The target is a bacterial cupin type-2 domain-containing protein.

Target sequence: MIVRQAEVVPFDFYGLEIRDYTARQEGSSSVAEIIVPGGAGHPEAWSKRSDKYYYLISGQILFNIDGDPITLNAGDLCVIKKGQHFSYSNNSVEPARMILVHTPSFDLESEVIMEYKA

Starting nanobody, numbered sequentially along the chain: QVQLAESGGGLVQAGGSLRLSCAASGRLDSGGQMGWFRQAPGKERDFVAGIWLSNGNTYYADSVKGRFTITRDNYKNTLYLQMDSLKPEDTAVYYCKGYTYSEELRRIIAVWGQGTLVTVSS

None of these binders has been made or tested, so all structures and binding effects are computed predictions.

## Variant 1

Q: In the binder's CDR3, Leu105 has no steady target contact and Ile108 packs against target Tyr14. What does p.Leu105Gly/p.Ile108Val do?

A: It is predicted to be very harmful, and no reliable binding pose emerges. Glycine may make the loop too flexible, though the mutations are not separated here. The starting design remains the current lead.

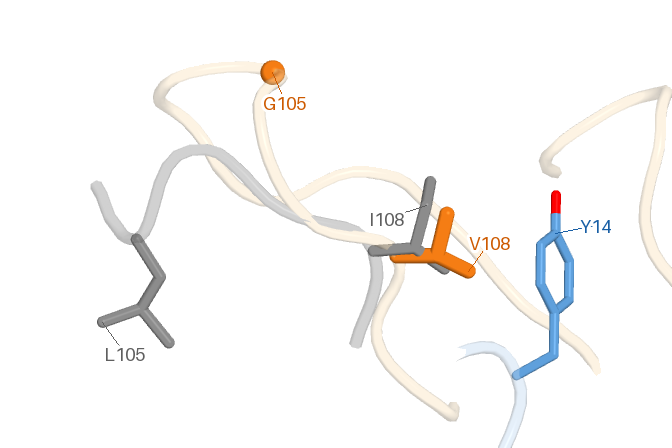
Close-up of p.Leu105Gly/p.Ile108Val near target Tyr14, with old side chains gray, new ones orange and target residues blue. The close-ups each come from a single predicted structure, whose polar contacts are dashed; the text goes by what most predictions agree on, which may be fewer bonds.

## Variant 2

Q: Binder Gln33 in CDR1 grazes target Tyr14 and Gly39 to Gly41, while binder Ile108 rests on that tyrosine. How does p.Gln33Asn/p.Ile108Val fare?

A: The modelled interaction gets stronger, and both mutations are carried forward. Asn33 brushes only target Gly39, and Val108 keeps the tyrosine contact. The contacts do not explain the gain, but valine's acceptance here points to Gly105 as the earlier problem.

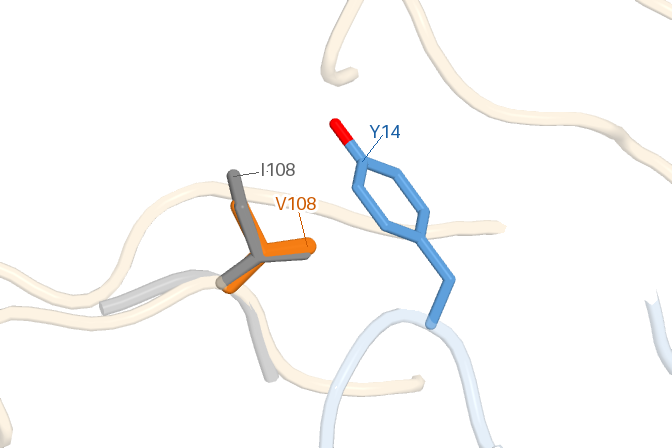
The p.Ile108Val site beside target Tyr14.

## Variant 3

Q: Binder Ser30 lies against target Tyr116, and Asn55 in CDR2 hydrogen-bonds to target Glu44. What follows from p.Ser30Ala/p.Asn55Arg?

A: Binding is predicted to weaken sharply, with no dependable pose. Arginine could in principle pair with glutamate, but may be too long here; losing the serine hydroxyl could also matter.

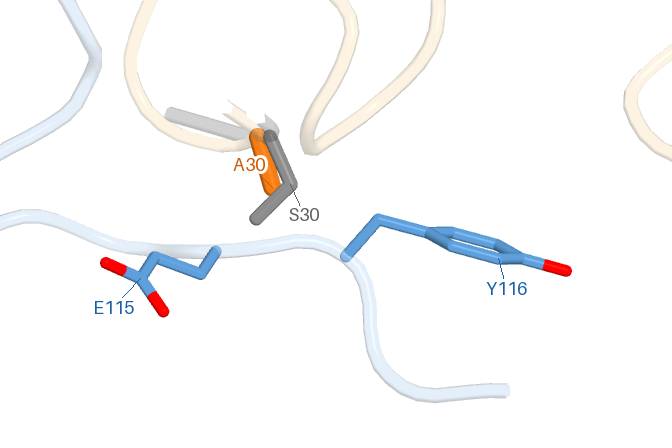
The p.Ser30Ala site near target Glu115 and Tyr116, overlaid on the earlier pose.

## Variant 4

Q: Tyr59 in the binder's CDR2 hydrogen-bonds to the backbone of target Gly39 and packs against Gly39, Ser89 and Asn91. What happens with p.Tyr59Phe?

A: This is predicted to improve binding, and it joins the current lead. Phe59 keeps all the packing without the hydrogen bond. Elsewhere, binder Phe37 reaches target Gly39, and binder Arg107 forms a salt bridge with target Asp12. The ring seems to be what counts, and removing its hydroxyl may let the binder settle more snugly.

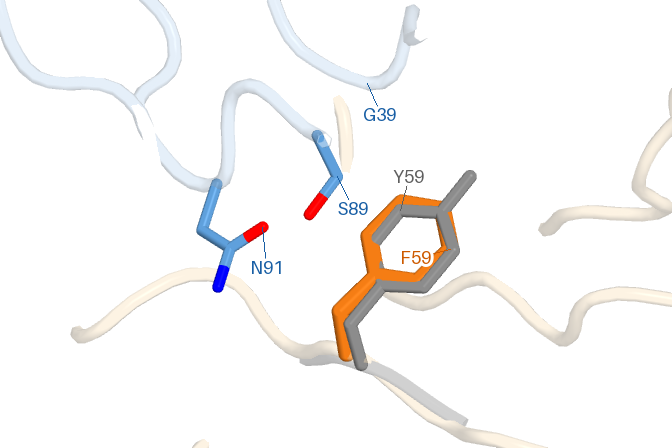
The p.Tyr59Phe site with target Gly39, Ser89 and Asn91.

## Variant 5

Q: In CDR1, binder Asp29 hydrogen-bonds to and packs against target Tyr14, which binder Gly32 only skims. What is the effect of p.Asp29Met/p.Gly32Ile?

A: It is predicted to impair binding severely, leaving no trustworthy pose. Methionine lacks aspartate's strong hydrogen-bond acceptors, and isoleucine adds bulk where there was no side chain. Either could be responsible.

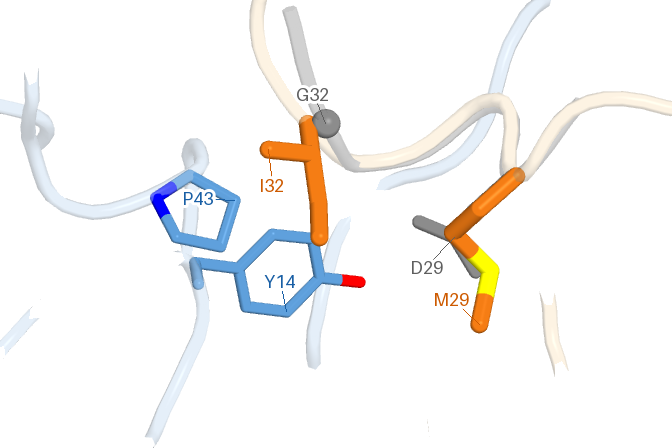
The p.Asp29Met/p.Gly32Ile sites near target Tyr14 and Pro43, overlaid on the earlier pose.

## Variant 6

Q: Binder Gly31 lightly touches target Tyr14, Pro43 and Met114. How does p.Gly31Leu compare with the current lead?

A: The modelled interaction gets weaker. Leu31 packs against target Tyr14, Ile113 and Glu115, but the binder's Phe37 contact and Arg107 salt bridge disappear. The larger side chain may gain local packing by nudging the rest of the binder out of place.

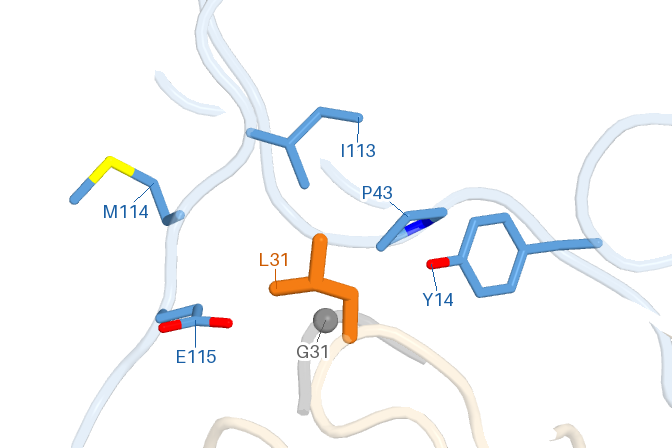
The p.Gly31Leu site with target Tyr14, Pro43 and Ile113 to Glu115.

## Variant 7

Q: Binder Ser30 packs against Tyr116, near the target's C-terminus. What does p.Ser30Ile bring?

A: It is predicted to be strongly harmful. Ile30 still meets target Tyr116, yet the binder again loses its Phe37 contact and Arg107 salt bridge. A small polar residue may suit this spot better, although these losses do not clearly explain so large a drop.

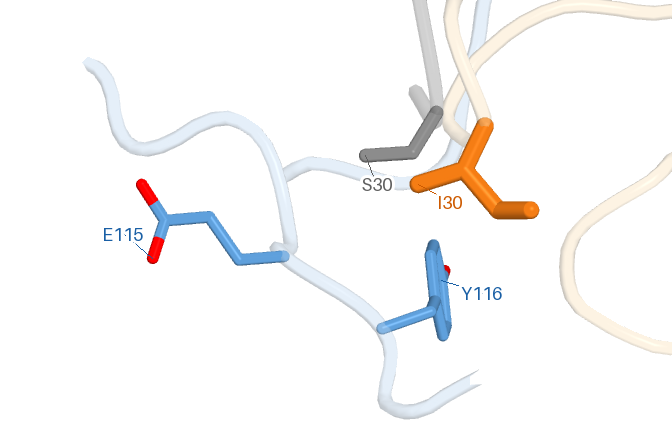
The p.Ser30Ile site beside target Glu115 and Tyr116.

## Variant 8

Q: Binder Gly32 skims target Tyr14, while Tyr99 in CDR3 packs against that residue and hydrogen-bonds to its backbone. How does p.Gly32Gln/p.Tyr99Trp turn out?

A: The modelled interaction gets much weaker, and the binder's placement becomes uncertain. Tryptophan lacks the tyrosine hydroxyl, and both replacements are larger, so together they may crowd this target loop.

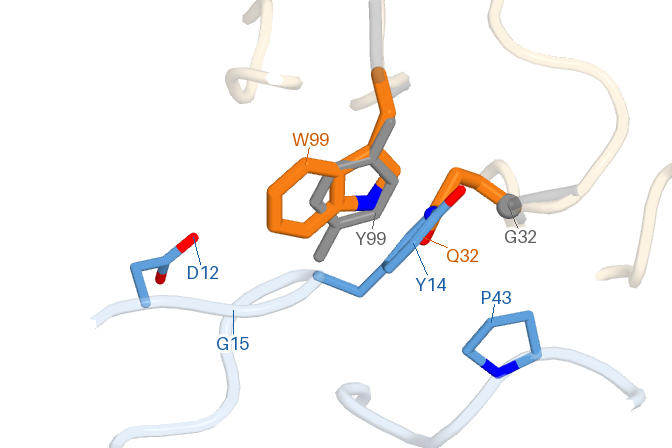
The p.Gly32Gln/p.Tyr99Trp sites near target Asp12, Tyr14, Gly15 and Pro43, overlaid on the earlier pose.

## Variant 9

Q: Binder Val108 sits against target Tyr14. What comes of p.Val108Trp?

A: The mutation is predicted to weaken binding greatly, and no convincing pose remains. Isoleucine and valine both fit here, so the likely obstacle is the size of tryptophan's rigid double ring.

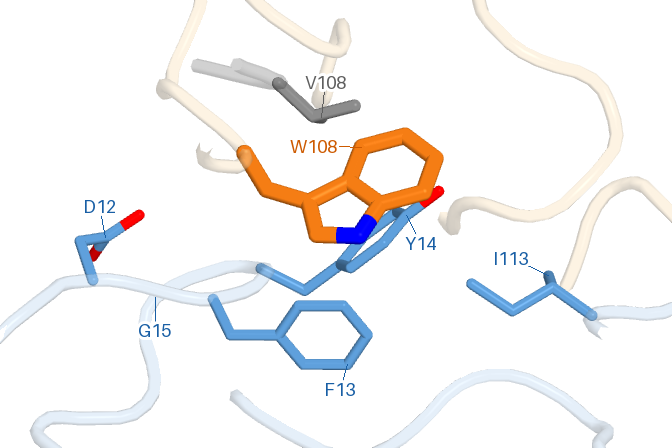
The p.Val108Trp site near target Asp12 to Gly15 and Ile113, overlaid on the earlier pose.

## Variant 10

Q: Binder Gly31 grazes target Tyr14, Pro43 and Met114, and binder Phe59 covers target Gly39, Ser89 and Asn91. What does p.Gly31Trp/p.Phe59Leu do?

A: It is predicted to be highly harmful, with no reliable pose. Leucine already seemed too large at binder position 31, and tryptophan is larger still. Leu59 also gives up a flat ring, so the blame cannot be assigned.

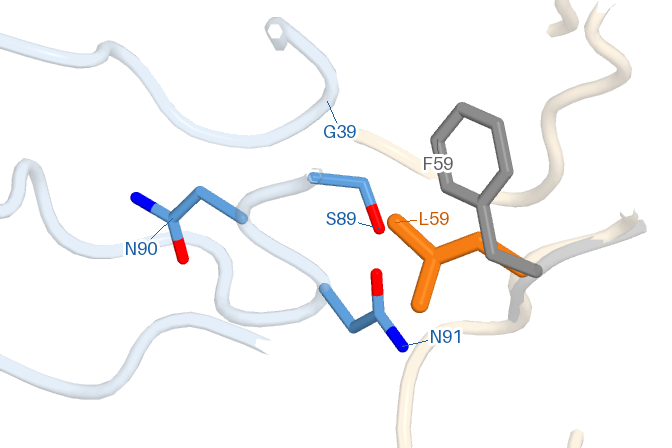
The p.Phe59Leu site near target Gly39 and Ser89 to Asn91, overlaid on the earlier pose.

## Variant 11

Q: Binder Gly31 makes only those light contacts, while Trp52 in CDR2 packs against target Gly41, His42 and Pro43. What is the result of p.Gly31Ala/p.Trp52Ile?

A: The pair is predicted to strengthen binding, and both enter the current lead. Ala31 additionally brushes target Ile113 and Glu115, while Ile52 just reaches target Ser87 and Tyr88. Binder Ser30 gains a backbone-to-backbone hydrogen bond with target Tyr116, binder Ser54 packs against target Met114, and binder Asn55 hydrogen-bonds to target Ser87. Removing the bulky ring may let both loops sit closer, though neither mutation can be credited alone.

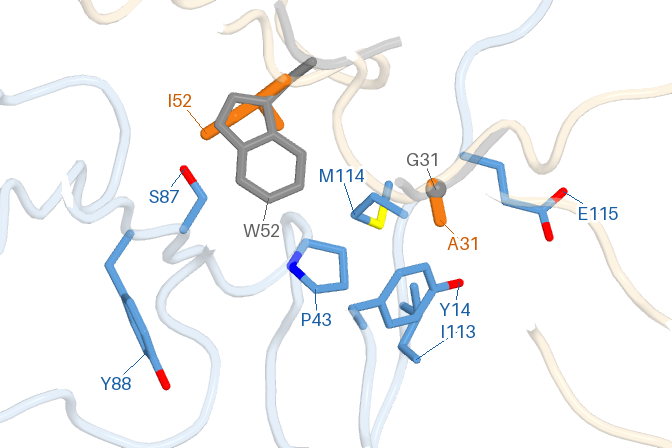
The p.Gly31Ala/p.Trp52Ile sites with target Tyr14, Pro43, Ser87, Tyr88 and Ile113 to Glu115.

## Variant 12

Q: Binder Phe59 now lies across target Gly39, Ser89, Asn90 and Asn91. How does p.Phe59Thr fare?

A: Binding is predicted to be badly impaired, and no credible pose is found. Target Gly39 has no side chain, leaving a flat surface that a ring can cover but short, branched threonine probably cannot.

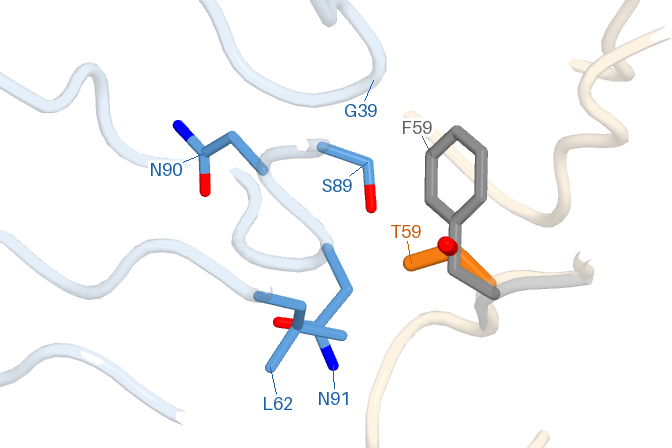
The p.Phe59Thr site near target Gly39, Leu62 and Ser89 to Asn91, overlaid on the earlier pose.

## Variant 13

Q: Leu53 in the binder's CDR2 makes glancing contact with target Tyr116. What happens with p.Leu53Phe?

A: The modelled interaction becomes far weaker, without a dependable pose. So light a contact does not explain this; leucine may instead help shape the binder's own loops.

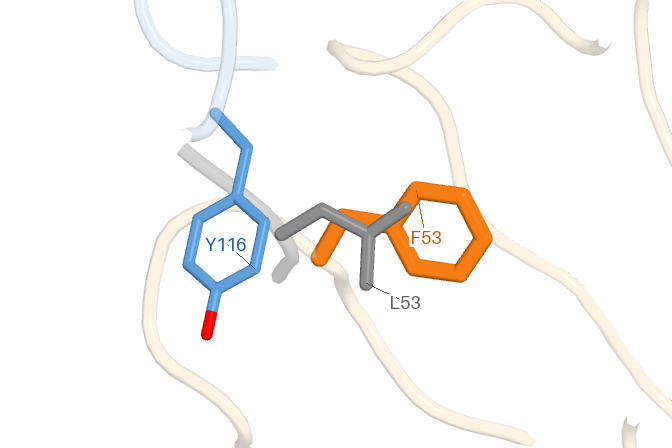
The p.Leu53Phe site beside target Tyr116.

## Variant 14

Q: Binder Ile52 just reaches target Ser87 and Tyr88. What does p.Ile52Tyr change?

A: It is predicted to weaken binding. Tyr52 hydrogen-bonds to the backbones of target His42 and Tyr88 and packs against target His42 and Pro43. However, binder Asn55 switches from target Ser87 to Glu44, binder Ser54 leaves target Met114, and binder Tyr60 loses its backbone hydrogen bond to target Asn91. As may have happened with tryptophan, a large ring here seems to win contacts at its neighbours' expense.

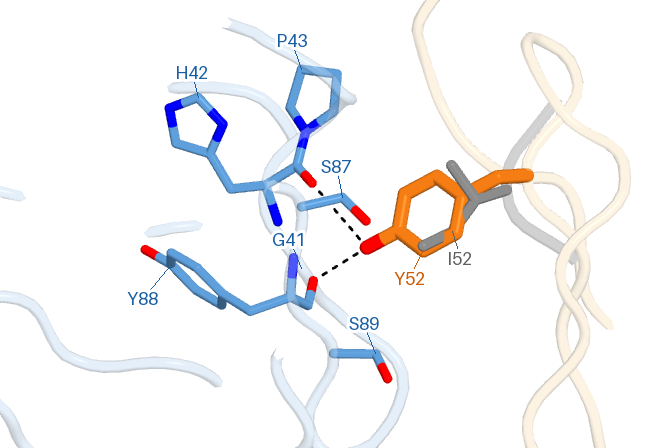
The p.Ile52Tyr site with target Gly41 to Pro43 and Ser87 to Ser89.

## Variant 15

Q: Binder Ser54 hydrogen-bonds to target Glu44 and packs against target Met114 and Glu115; binder Tyr99 grips target Tyr14. What follows from p.Ser54Pro/p.Tyr99Glu?

A: This is predicted to be very harmful, leaving the pose unresolved. Proline removes a hydroxyl and constrains the backbone, while glutamate replaces aromatic packing with a charge. Either might disrupt the fit.

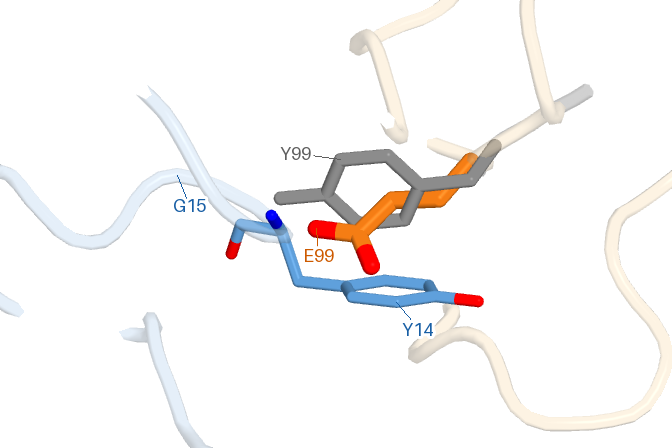
The p.Tyr99Glu site near target Tyr14 and Gly15, overlaid on the earlier pose.

## Variant 16

Q: Binder Gly32 skims target Tyr14 and Pro43, and binder Asn55 hydrogen-bonds to target Ser87. How does p.Gly32Phe/p.Asn55Ser compare?

A: It is predicted to impair binding heavily, and no reliable pose appears. The ring may not fit where glycine did, and serine may be too short to keep the hydrogen bond.

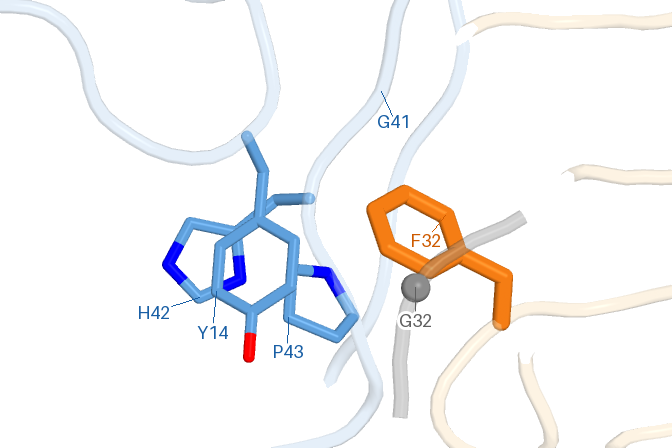
The p.Gly32Phe site with target Tyr14 and Gly41 to Pro43.

## Variant 17

Q: With binder Gly32 grazing target Tyr14 and Pro43, and binder Ile52 grazing target Ser87 and Tyr88, what does p.Gly32Arg/p.Ile52Leu do?

A: The modelled interaction gets much weaker, with no convincing placement. Leucine is the milder substitution, so arginine is the likelier cause. Every replacement of binder Gly32 has accompanied a large predicted loss, though always alongside another mutation.

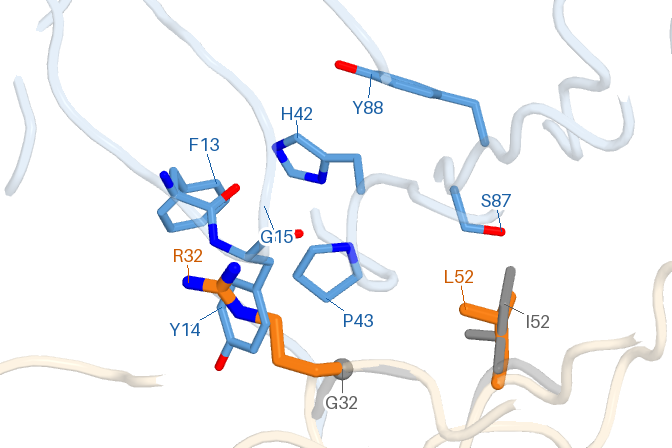
The p.Gly32Arg/p.Ile52Leu sites near target Tyr14, Pro43, Ser87 and Tyr88, overlaid on the earlier pose.

## Variant 18

Q: Binder Asn33 brushes target Gly39 to Gly41, and binder Leu53 brushes target Tyr116. What comes of p.Asn33Thr/p.Leu53Asp?

A: Binding is predicted to weaken drastically, and the pose is uncertain. Aspartate may put a charge where the binder needs a hydrophobic side chain, but threonine could also contribute.

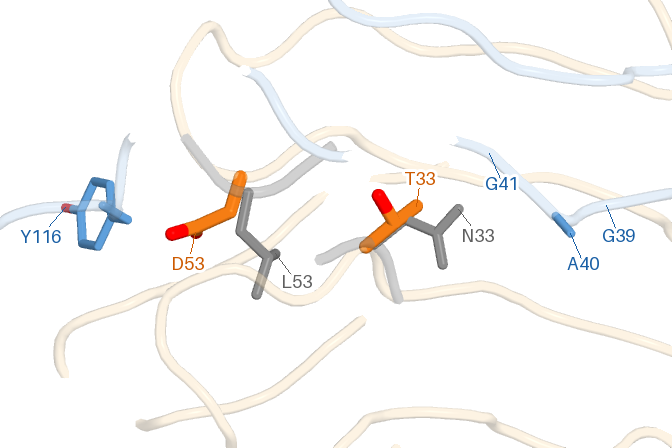
The p.Asn33Thr/p.Leu53Asp sites near target Gly39 to Gly41 and Tyr116, overlaid on the earlier pose.

## What the predictions favor

The best design is variant 11, carrying p.Gly31Ala/p.Gln33Asn/p.Trp52Ile/p.Tyr59Phe/p.Ile108Val. Its interface is modelled with confidence, and it is predicted to bind far better than the start.

Final sequence: QVQLAESGGGLVQAGGSLRLSCAASGRLDSAGNMGWFRQAPGKERDFVAGIILSNGNTFYADSVKGRFTITRDNYKNTLYLQMDSLKPEDTAVYYCKGYTYSEELRRVIAVWGQGTLVTVSS

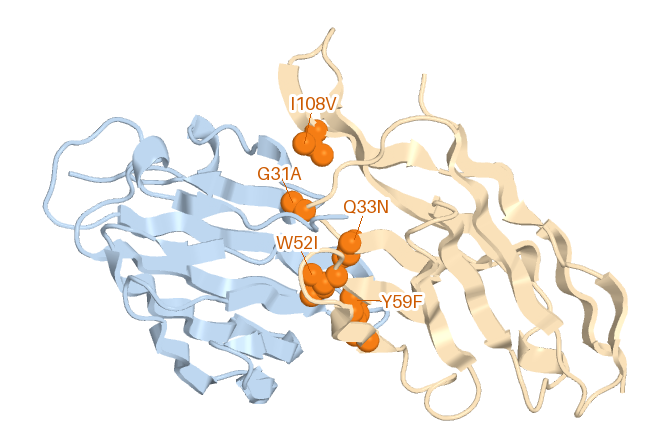
The final complex, with the target pale blue, the binder pale orange and side chains that differ from the start as orange spheres.

Around target Tyr14, the predictions favor hydrogen bonds and packing from binder Asp29 and Tyr99, with a compact hydrophobic residue at 108. The surface around target Gly39 and Asn91 suits aromatic rings: binder Phe59, supported by framework Phe37 and Phe47. At the edge, framework Asp46 rests on target Val93, and the backbone of binder Tyr60 bonds to target Asn91.

Small polar side chains appear to suit the rest: binder Ser30 and Asn74 at target Tyr116, binder Ser54 at target Glu44 and Met114, and binder Asn55 at target Ser87.

On the binder, the predictions favor keeping Ala31, Gly32, Asn33, Ile52, Leu53 and Leu105, although several were only changed in pairs. They argue against losing the ring at 59, adding bulk at 30 to 32, or placing aromatic rings at 52, 53 or 108, since extra local contacts can cost more elsewhere in the interface.